Side-chain chemistry at an antibody interface with cerato-platanin

This site on cerato-platanin, from Ceratocystis fimbriata f. sp. platani, consists mostly of loops, with charged groups and exposed backbone lying beside small hydrophobic patches. A binder has to cover the greasy parts while replacing the hydrogen bonds that the polar parts would otherwise make with water.

Target sequence: VSISYDPIYAADLSMGSVACSNGDHGLMAQYPTLGEVPGFPNVGGIPDIAGWDSPSCGTCWKVTIPNGNSIFIRGVDSGRGGFNVNPTAFTKLVGSTEAGRVDNVNYVQVDLSNCINGAN

Starting antibody Fv: VH: QVQLVQSGAEVKKPGASVKVSCKASGYTFTSYEIHWVRQAPGQGLEWMGYIYPGSGKAKYAQNFQDRVTMTRDTSISTAYMELSRLRSDDTAVYYCARQEHGPSGPLTFVYWGQGTTVTVSS VL: DIVMSQSPSSLSASVGDRVTITCKSSQSIYYQSYGKNLLAWYQQKPGKSPKLLIYWASSRASGVPDRFSGSGSGTDFTLTISSLQPEDFATYYCQQSYRNPTFGQGTKLEIK

Structure prediction before any mutation:
């Protein structure tokens, strides 16, 4: 899969705007804005969230790019077949936003503590 | 079936407060943001803020931040907007509206209250 | 906040005319993750609440006649009414939902 970034994923974004909004698996009741989600700014759309109220809402993923760098991303939105993350998280992983997108990304679900404790 | 019914017209003096209610029916009240939008006579629509009834947390437009309070009572499915220290330029129709959620929905306002006219005159 | 600028402020037209209203945002309102511009168009008649016409810049809301169409991307958006009907004389507003919602100042469409 690939990873890119989306400027929409700012701290003041309402959780009503993303797939993990209301519903049984949504995050909106706990965290009305994206900035309140534990793990921000390392958040975004992930492949395992297919759409609204996915059981994968709020899960944590280790994302590794071909040069070996990695980051933990907490899923709050659909990734449309890849990762679309906060620009700050993308810059931490890739070094800049200049490339726009990185292909051939490996990913694996990890324990939520990796995302919440601000790891990497 | 979704319906938002607002409280009646208010006439206030400068310096007073007004509290407008918005009673929701036909859906799960706690699952959707309620936004407040006002319209001065002959003017456009001005967003004031929202409350998420599920959490009770609210966010206000910057120019209303120090004068507006948005609350709700989930036992009667009702949202409230209170505007304090009223001025003559607060004369407007005040609407509540439900925002449609998520990217699978349009992130728009499909359901609106009928509006509440607030007149501020000395 | 994202400023929405509408043009024109008012417009006179006859039944059957084709009209175009434009809306410009102060920054991109493109939701890259979904490939959608977060731009809506509303119709409002005197004494009534606004009615949603268009969402995602180009999708018609339920029950909206196909003479209403929306187009544009990024910062530049257009509402077109292909053949005006008597019931179309109203004020039209664009609105973005990329950040805190903001509305254009409105375009009043009057009968000539």
């Amino acid at each position: 899969v690939s990873i890119s970034y989306d400027p929409i994923y700012a701290a003041d974004l309402s959780m009503g705007s993303v797939a993990c909004s209301n519903g049984d698996h949504g995050l909106m009741a706990q965290y009305p804005t994206l900035g309140e989600v534990p793990g921000f700014p390392n958040v975004g759309g992930i492949p395992d969230i297919a759409g609204w109220d996915s059981p994968s809402c709020g899960t944590c993923w280790k994302v590794t790019i071909p040069n070996g760098n990695s980051i933990f991303i907490r899923g709050v939105d659909s990734g449309r077949g890849g990762f679309n993350v906060n620009p700050t998280a993308f810059t931490k992983l890739v070094g800049s936003t200049e490339a726009g997108r990185v292909d051939n990304v490996n990913y694996v679900q990890v324990d939520l503590s990796n995302c919440i404790n601000g790891a990497n | 079936q979704v319906q938002l019914v607002q409280s009646g017209a208010e006439v206030k003096k400068p310096g007073a407060s007004v509290k407008v209610s918005c009673k929701a029916s036909g859906y799960t009240f706690t699952s959707y943001e309620i936004h407040w939008v006002r319209q001065a006579p002959g003017q456009g629509l001005e967003w004031m803020g929202y409350i998420y009834p599920g959490s009770g947390k609210a966010k206000y437009a910057q120019n209303f931040q120090d004068r507006v309070t948005m609350t709700r009572d989930t036992s009667i499915s009702t949202a409230y907007m209170e505007l304090s220290r009223l001025r003559s330029d607060d004369t407007a129709v005040y609407y509540c509206a439900r925002q449609e959620h998520g990217p699978s929905g349009p992130l728009t306002f499909v359901y609106w209250g009928q509006g509440t006219t607030v007149t501020v005159s000395s | 906040d994202i400023v929405m600028s509408q043009s024109p402020s008012s417009l006179s037209a006859s039944v059957g005319d084709r009209v175009t209203i434009t809306c410009k945002s102060s920054q991109s309102i493109y939701y890259q993750s979904y490939g959608k511009n977060l731009l809506a168009w509303y119709q409002q008649k005197p004494g009534k609440s606004p009615k949603l016409l268009i969402y995602w810049a180009s999708s018609r809301a339920s029950g909206v006649p196909d003479r209403f169409s929306g187009s544009g991307s990024g910062t530049d958006f257009t509402l077109t009414i292909s053949s005006l009907q008597p019931e179309d004389f109203a004020t039209y507003y664009c609105q973005q939902s990329y950040r805190n919602p903001t509305f254009g100042q409105g375009t009043k469409l009057e009968i000539k």

All structures and outcomes here were computed, and none was confirmed by experiment. Antibody residues carry H: or L: for the heavy or light chain and are numbered sequentially along each; target residues have no prefix. Each step was built on and compared with the baseline, the best design up to that point.

Step 1 combined L:Y30L and L:Y98L. L:Y30 only grazed D6, whereas L:Y98 lay against I8 and hydrogen-bonded to its backbone. Predicted binding was far weaker. No reliable pose emerged, but losing the more engaged tyrosine, L:Y98, seemed the likelier cause.

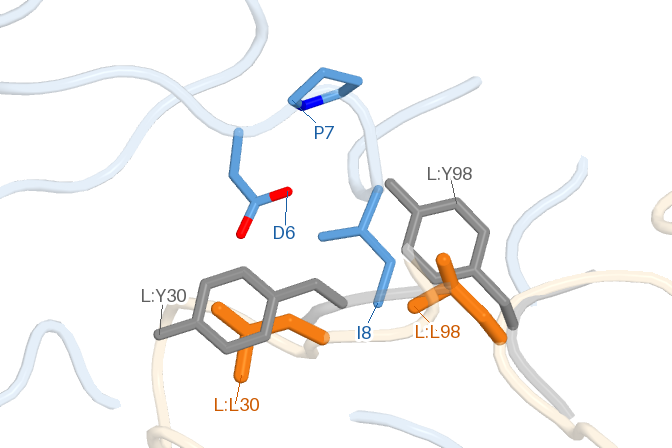
L:Y98L and L:Y30L near D6, P7 and I8, with old side chains gray, new ones orange and target residues blue. The close-ups each come from a single predicted structure, whose polar contacts are dashed; the discussion ignores those that don't recur across predictions.

Step 2 paired H:G102L, at a position without steady contact, with L:S33Y, whose serine hydrogen-bonded to D6, Y9 and R80 and touched N84. Predicted affinity decreased sharply. The complex could not be placed with confidence; either bulky replacement may have crowded its loop.

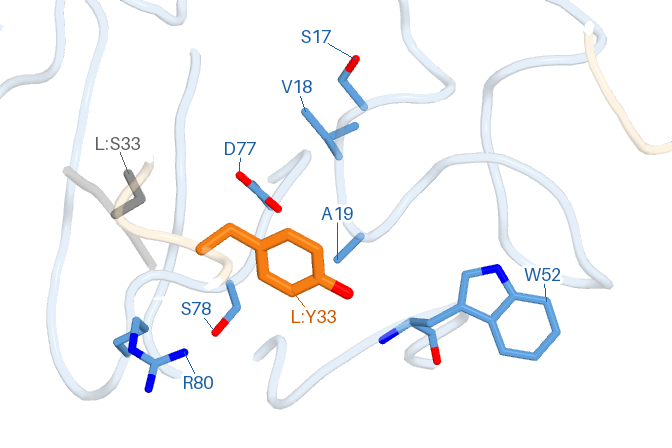
L:S33Y with S17, W52, D77 and R80.

Step 3 made H:E33L and H:S55W. The glutamate hydrogen-bonded to S14 and rested on M28, while the serine skimmed A29 and P32. The pair underperformed in silico. Tryptophan reached Q30, P32 and the A29 backbone, but leucine gave up the glutamate's contacts and some light-chain bonds to D6 disappeared, which probably outweighed that gain.

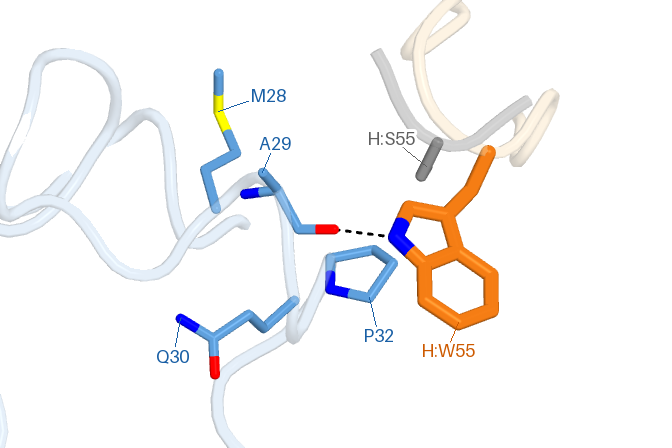
H:S55W beside M28, A29, Q30 and P32.

Step 4 introduced H:Y52M, where the ring covered M28 and A29, and L:G35L, where glycine hardly reached R80. Predicted binding was stronger, and this became the baseline. Methionine kept only M28, while leucine settled against R80, plausibly supplying useful nonpolar contact along the arginine.

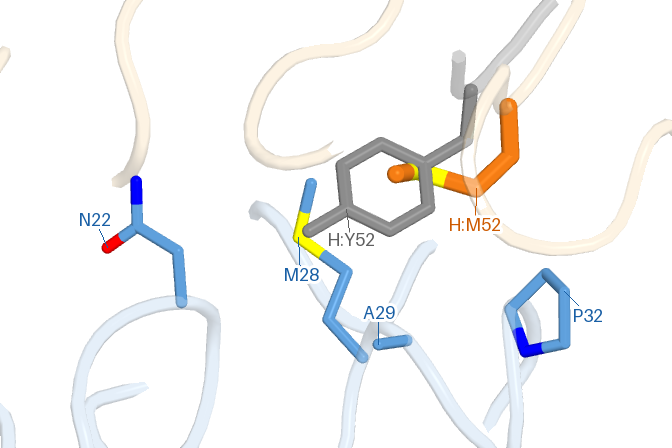
H:Y52M near N22, M28, A29 and P32.

Step 5 tried H:H101G and L:Y34R. The histidine contacted G16 and hydrogen-bonded to N22; the tyrosine bonded to D77 and lay over D77 and S78. Predicted affinity decreased. Arginine formed a salt bridge with D77 and touched V18, but CDR-H3 lost contacts with N22, V18 and A19, suggesting that glycine had loosened that loop.

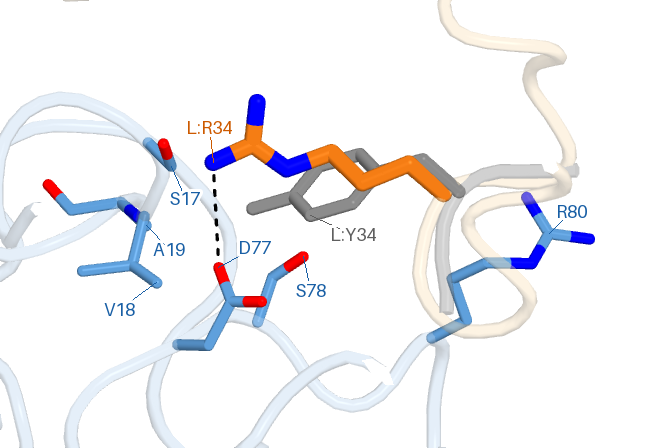
L:Y34R among V18, D77, S78 and R80.

In step 6, L:Y34F removed the hydroxyl bonded to D77, and L:R99S removed an arginine that touched I8, bonded to the P7 and I8 backbone and paired with D12. Predicted binding was weaker. Phenylalanine retained only S78 and serine made no lasting contact, so lost interactions at either position could have been responsible.

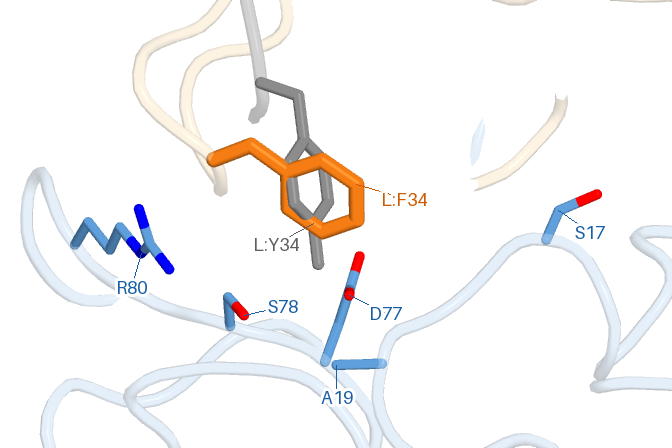
L:Y34F beside D77, S78 and R80.

Step 7 changed the same arginine with L:R99F and added H:P103V, where proline sat on V18 and A19. Predicted affinity was about unchanged, and the baseline stayed. Phenylalanine kept the I8 contact while valine disengaged. Covering I8 may have mattered more than charge, although a shifted pose clouded the comparison.

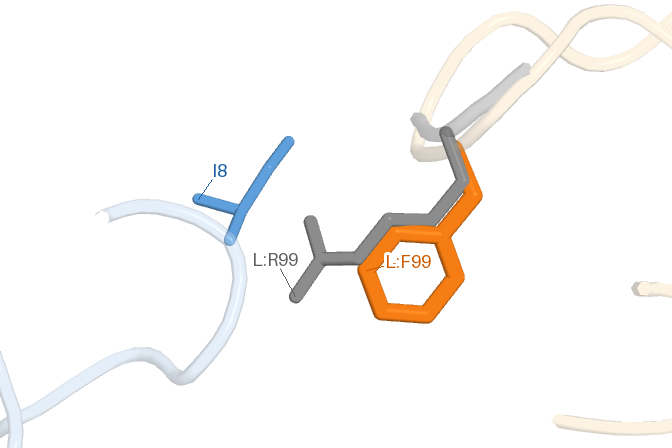
L:R99F at I8, with the old binder overlaid on the new pose.

Step 8 combined H:M52Y, L:I29V, L:Q32I and L:L35G. H:M52 touched M28, L:I29 had no steady partner, L:Q32 engaged D6 and the Y5 backbone, and L:L35 leaned on R80. This variant underperformed in silico. Tyrosine covered M28 and P32, and the new isoleucine D6 and N84, but glycine left R80 almost untouched, one possible cost among several.

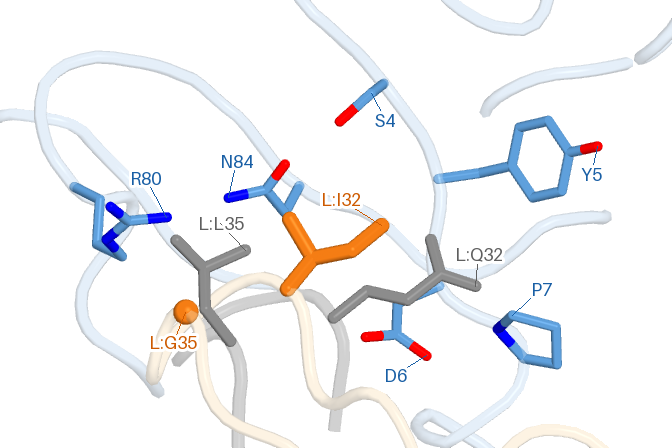
L:Q32I and L:L35G near Y5, D6, R80 and N84.

Step 9 joined H:S55T, at the edge of A29 and P32, to L:Q32G, which deleted the side chain lying on D6 and bonded to Y5. Predicted binding was much weaker. Threonine gained Q30 and P32, but glycine kept just a backbone bond to D6. Lost packing or a floppier CDR-L1 was a reasonable explanation.

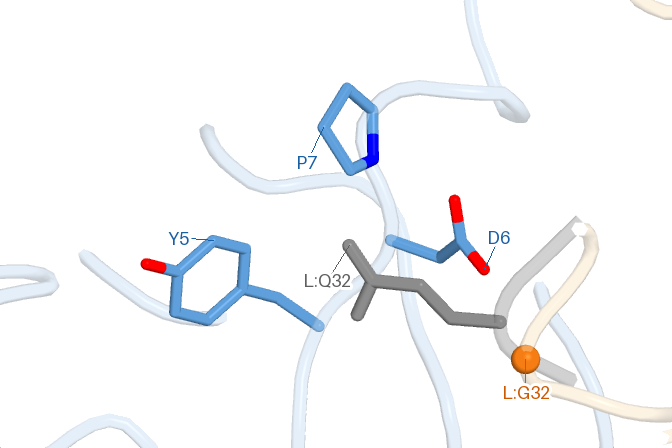
L:Q32G beside Y5, D6 and P7.

Step 10 removed that glutamine again, pairing L:Q32G with H:T108P at a position with no stable contact. Predicted affinity again decreased greatly. Glycine bonded to D6 and R80 through its backbone, and proline stayed off the target. Two large losses sharing L:Q32G implicated the glycine, though neither isolated it.

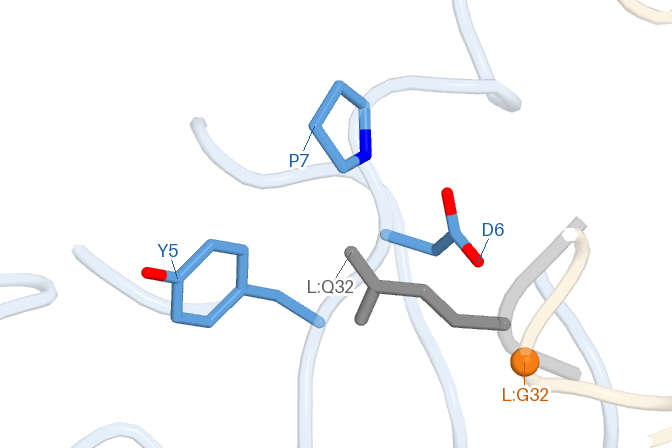
L:Q32G in this variant, with Y5, D6 and P7.

Step 11 made H:Y32T, where the ring brushed N22 and M28, and L:S33T, where serine bonded to D6 and Y9. Predicted binding held roughly level, and neither was kept. H:T32 remained peripheral, while L:T33 preserved those bonds and reached R80 and N84, suggesting that either small hydroxyl residue fitted.

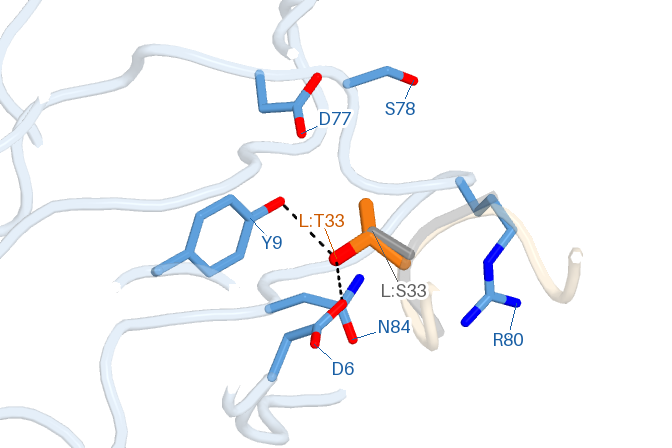
L:S33T among D6, Y9, R80 and N84.

Step 12 applied H:M52Y and L:Q32I, replacing the methionine on M28 and the glutamine on Y5 and D6. It outperformed the baseline in silico and replaced it. Tyrosine held M28, and isoleucine retained the D6 packing and backbone bond without bonding to Y5. These contacts did not explain the gain, though a branched side chain might have steadied the loop. By comparison, step 8 had evidently suffered from L:I29V, L:L35G or both.

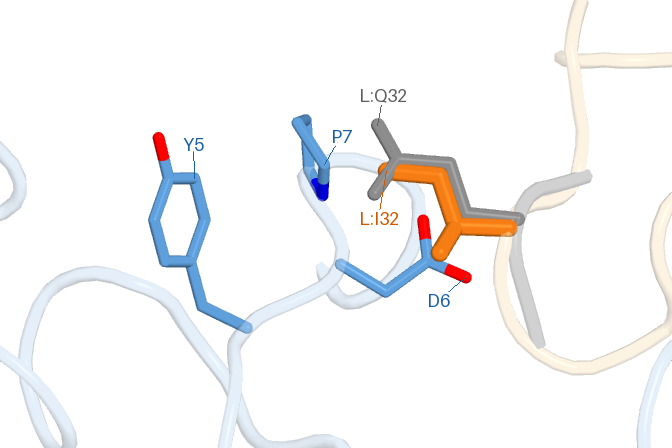
L:Q32I beside Y5, D6 and P7.

Step 13 tested H:K57H and L:Y34Q. Lysine lay on P32 and formed a salt bridge with E36; tyrosine engaged D77 and S78. Predicted affinity decreased. Histidine contacted P32 and T33, and glutamine hydrogen-bonded to D77 and S78, perhaps too little to offset losing the salt bridge and the bonds from L:S33 to D6.

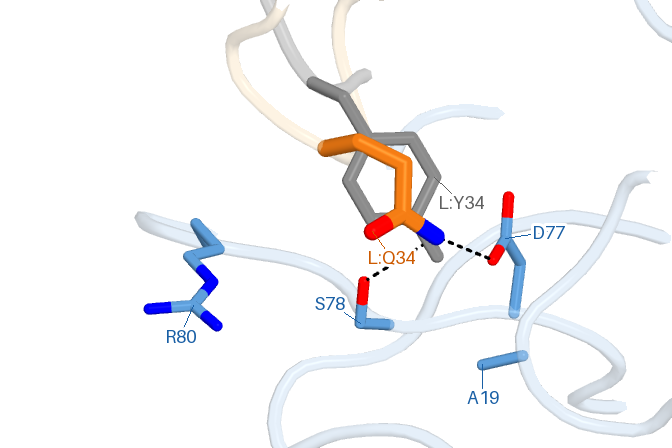
L:Y34Q near A19, D77, S78 and R80.

Step 14 repeated H:K57H and L:Y34Q alongside H:S55T and L:K36I; the serine had only skirted A29 and P32, and L:K36 had no persistent contact. Predicted binding was stronger, and all four were carried forward. Threonine and histidine together covered A29, P32 and T33, glutamine also bonded to the S78 backbone, and isoleucine remained off the target. H:S55T, L:K36I or both had therefore reversed the previous result, possibly through fuller packing or an altered loop conformation.

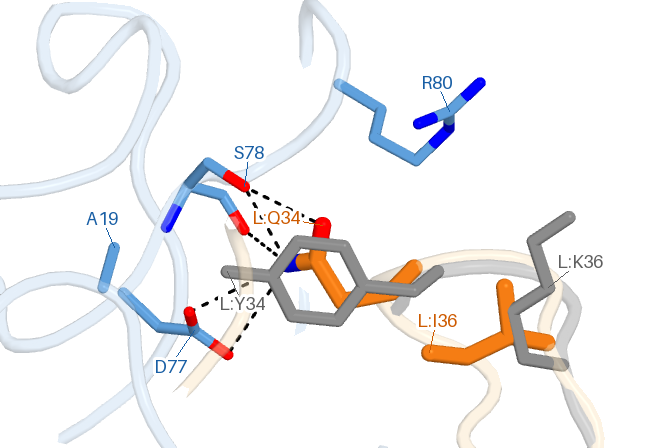
L:Y34Q and L:K36I with A19, D77, S78 and R80.

Step 15 brought H:S104T, at a glancing contact with W52, and L:Q34D, at the amide bonded to D77 and S78. The design underperformed in silico. Threonine made no steady contact. Aspartate bonded to S78 and paired with R80 but put negative charge beside D77, a repulsion that probably outweighed the salt bridge.

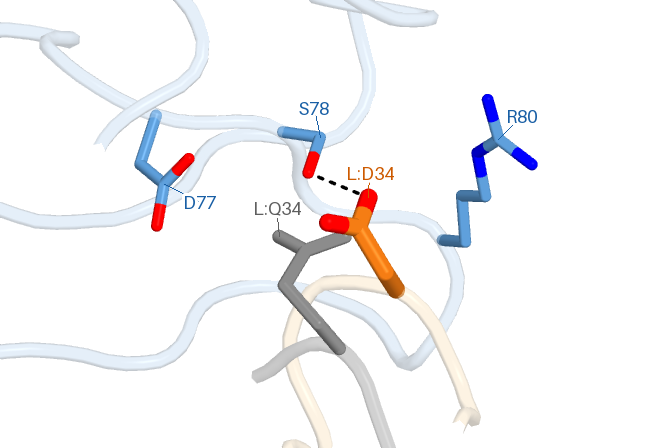
L:Q34D beside D77, S78 and R80.

Step 16 combined H:Y50K, where tyrosine lightly met S14 and T33, with L:Y98W at the tyrosine holding I8. Predicted affinity decreased slightly. Lysine stayed marginal, and tryptophan covered P7 and I8 without the hydrogen bond, so an aromatic ring appeared to preserve much of the tyrosine's role.

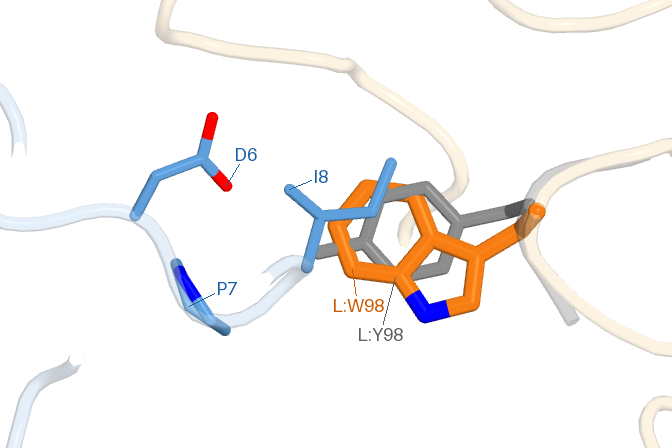
L:Y98W near D6, P7 and I8.

Step 17 made H:H57K and L:L35G, replacing the histidine on P32 and T33 and the leucine on R80. Predicted binding was essentially the same, so the baseline stood. Lysine recovered the E36 salt bridge while glycine largely released R80. The effects may have cancelled, or both may have been small.

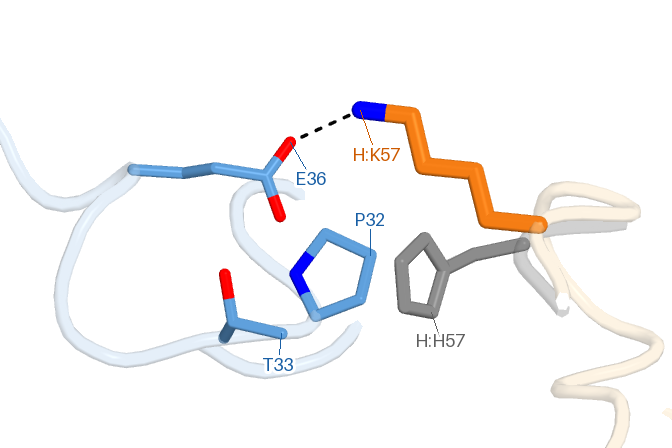
H:H57K with P32, T33 and E36.

Step 18 used H:T55R and H:H57L to change the pair covering A29, P32 and T33. Predicted binding was weaker. Both new residues touched P32, and arginine reached E36 and the Q30 backbone. However, contact with T33 was lost and L:I32 left D6, which may have cost more than the new bonds returned.

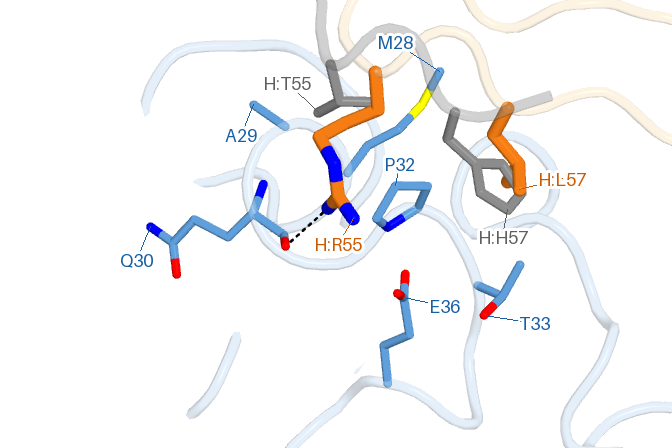
H:T55R and H:H57L near A29, Q30, P32, T33 and E36.

The best design overall came from step 14, with far stronger predicted binding than the start. It carried H:S55T, H:K57H, L:Q32I, L:Y34Q, L:G35L and L:K36I.

Final sequences: VH: QVQLVQSGAEVKKPGASVKVSCKASGYTFTSYEIHWVRQAPGQGLEWMGYIYPGTGHAKYAQNFQDRVTMTRDTSISTAYMELSRLRSDDTAVYYCARQEHGPSGPLTFVYWGQGTTVTVSS VL: DIVMSQSPSSLSASVGDRVTITCKSSQSIYYISQLINLLAWYQQKPGKSPKLLIYWASSRASGVPDRFSGSGSGTDFTLTISSLQPEDFATYYCQQSYRNPTFGQGTKLEIK

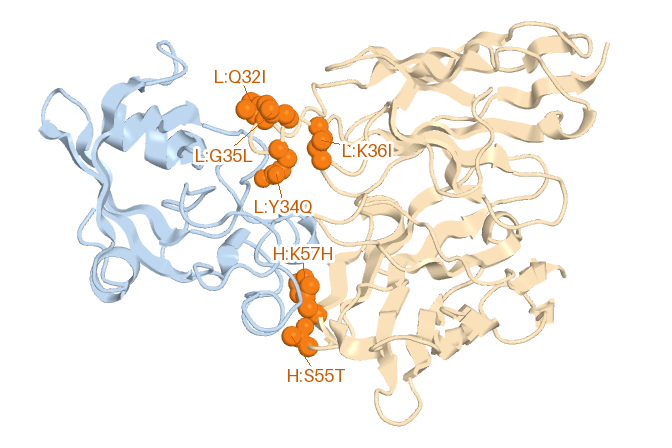
The final complex, with the target pale blue, the binder pale orange and side chains that differ from the start as orange spheres.

The predictions favored a CDR-L1 fitted closely to the surface around D6 and D77: isoleucine at L:32 against D6, a small hydroxyl residue at L:33 for D6 and Y9, and a neutral hydrogen-bond donor at L:34 for D77. Leucine at L:35 covered R80, though its separate value remained uncertain. Around I8 they favored an aromatic residue at L:98 and a large side chain at L:99, alongside the unvaried L:Y31. On the heavy chain, the preferred design had H:E33 bonded to S14, H:Y52 on M28, H:H101 on N22, and threonine and histidine at H:55 and H:57 around P32.

Changes to avoid, each seen only in combination, included glycine at L:32 or H:101, a bulky ring at L:33, either charge at L:34, and leucine at L:98 or H:33. An added salt bridge did not reliably increase predicted affinity, and L:Q34 with H:H57 was favored only when accompanied by H:T55 and L:I36.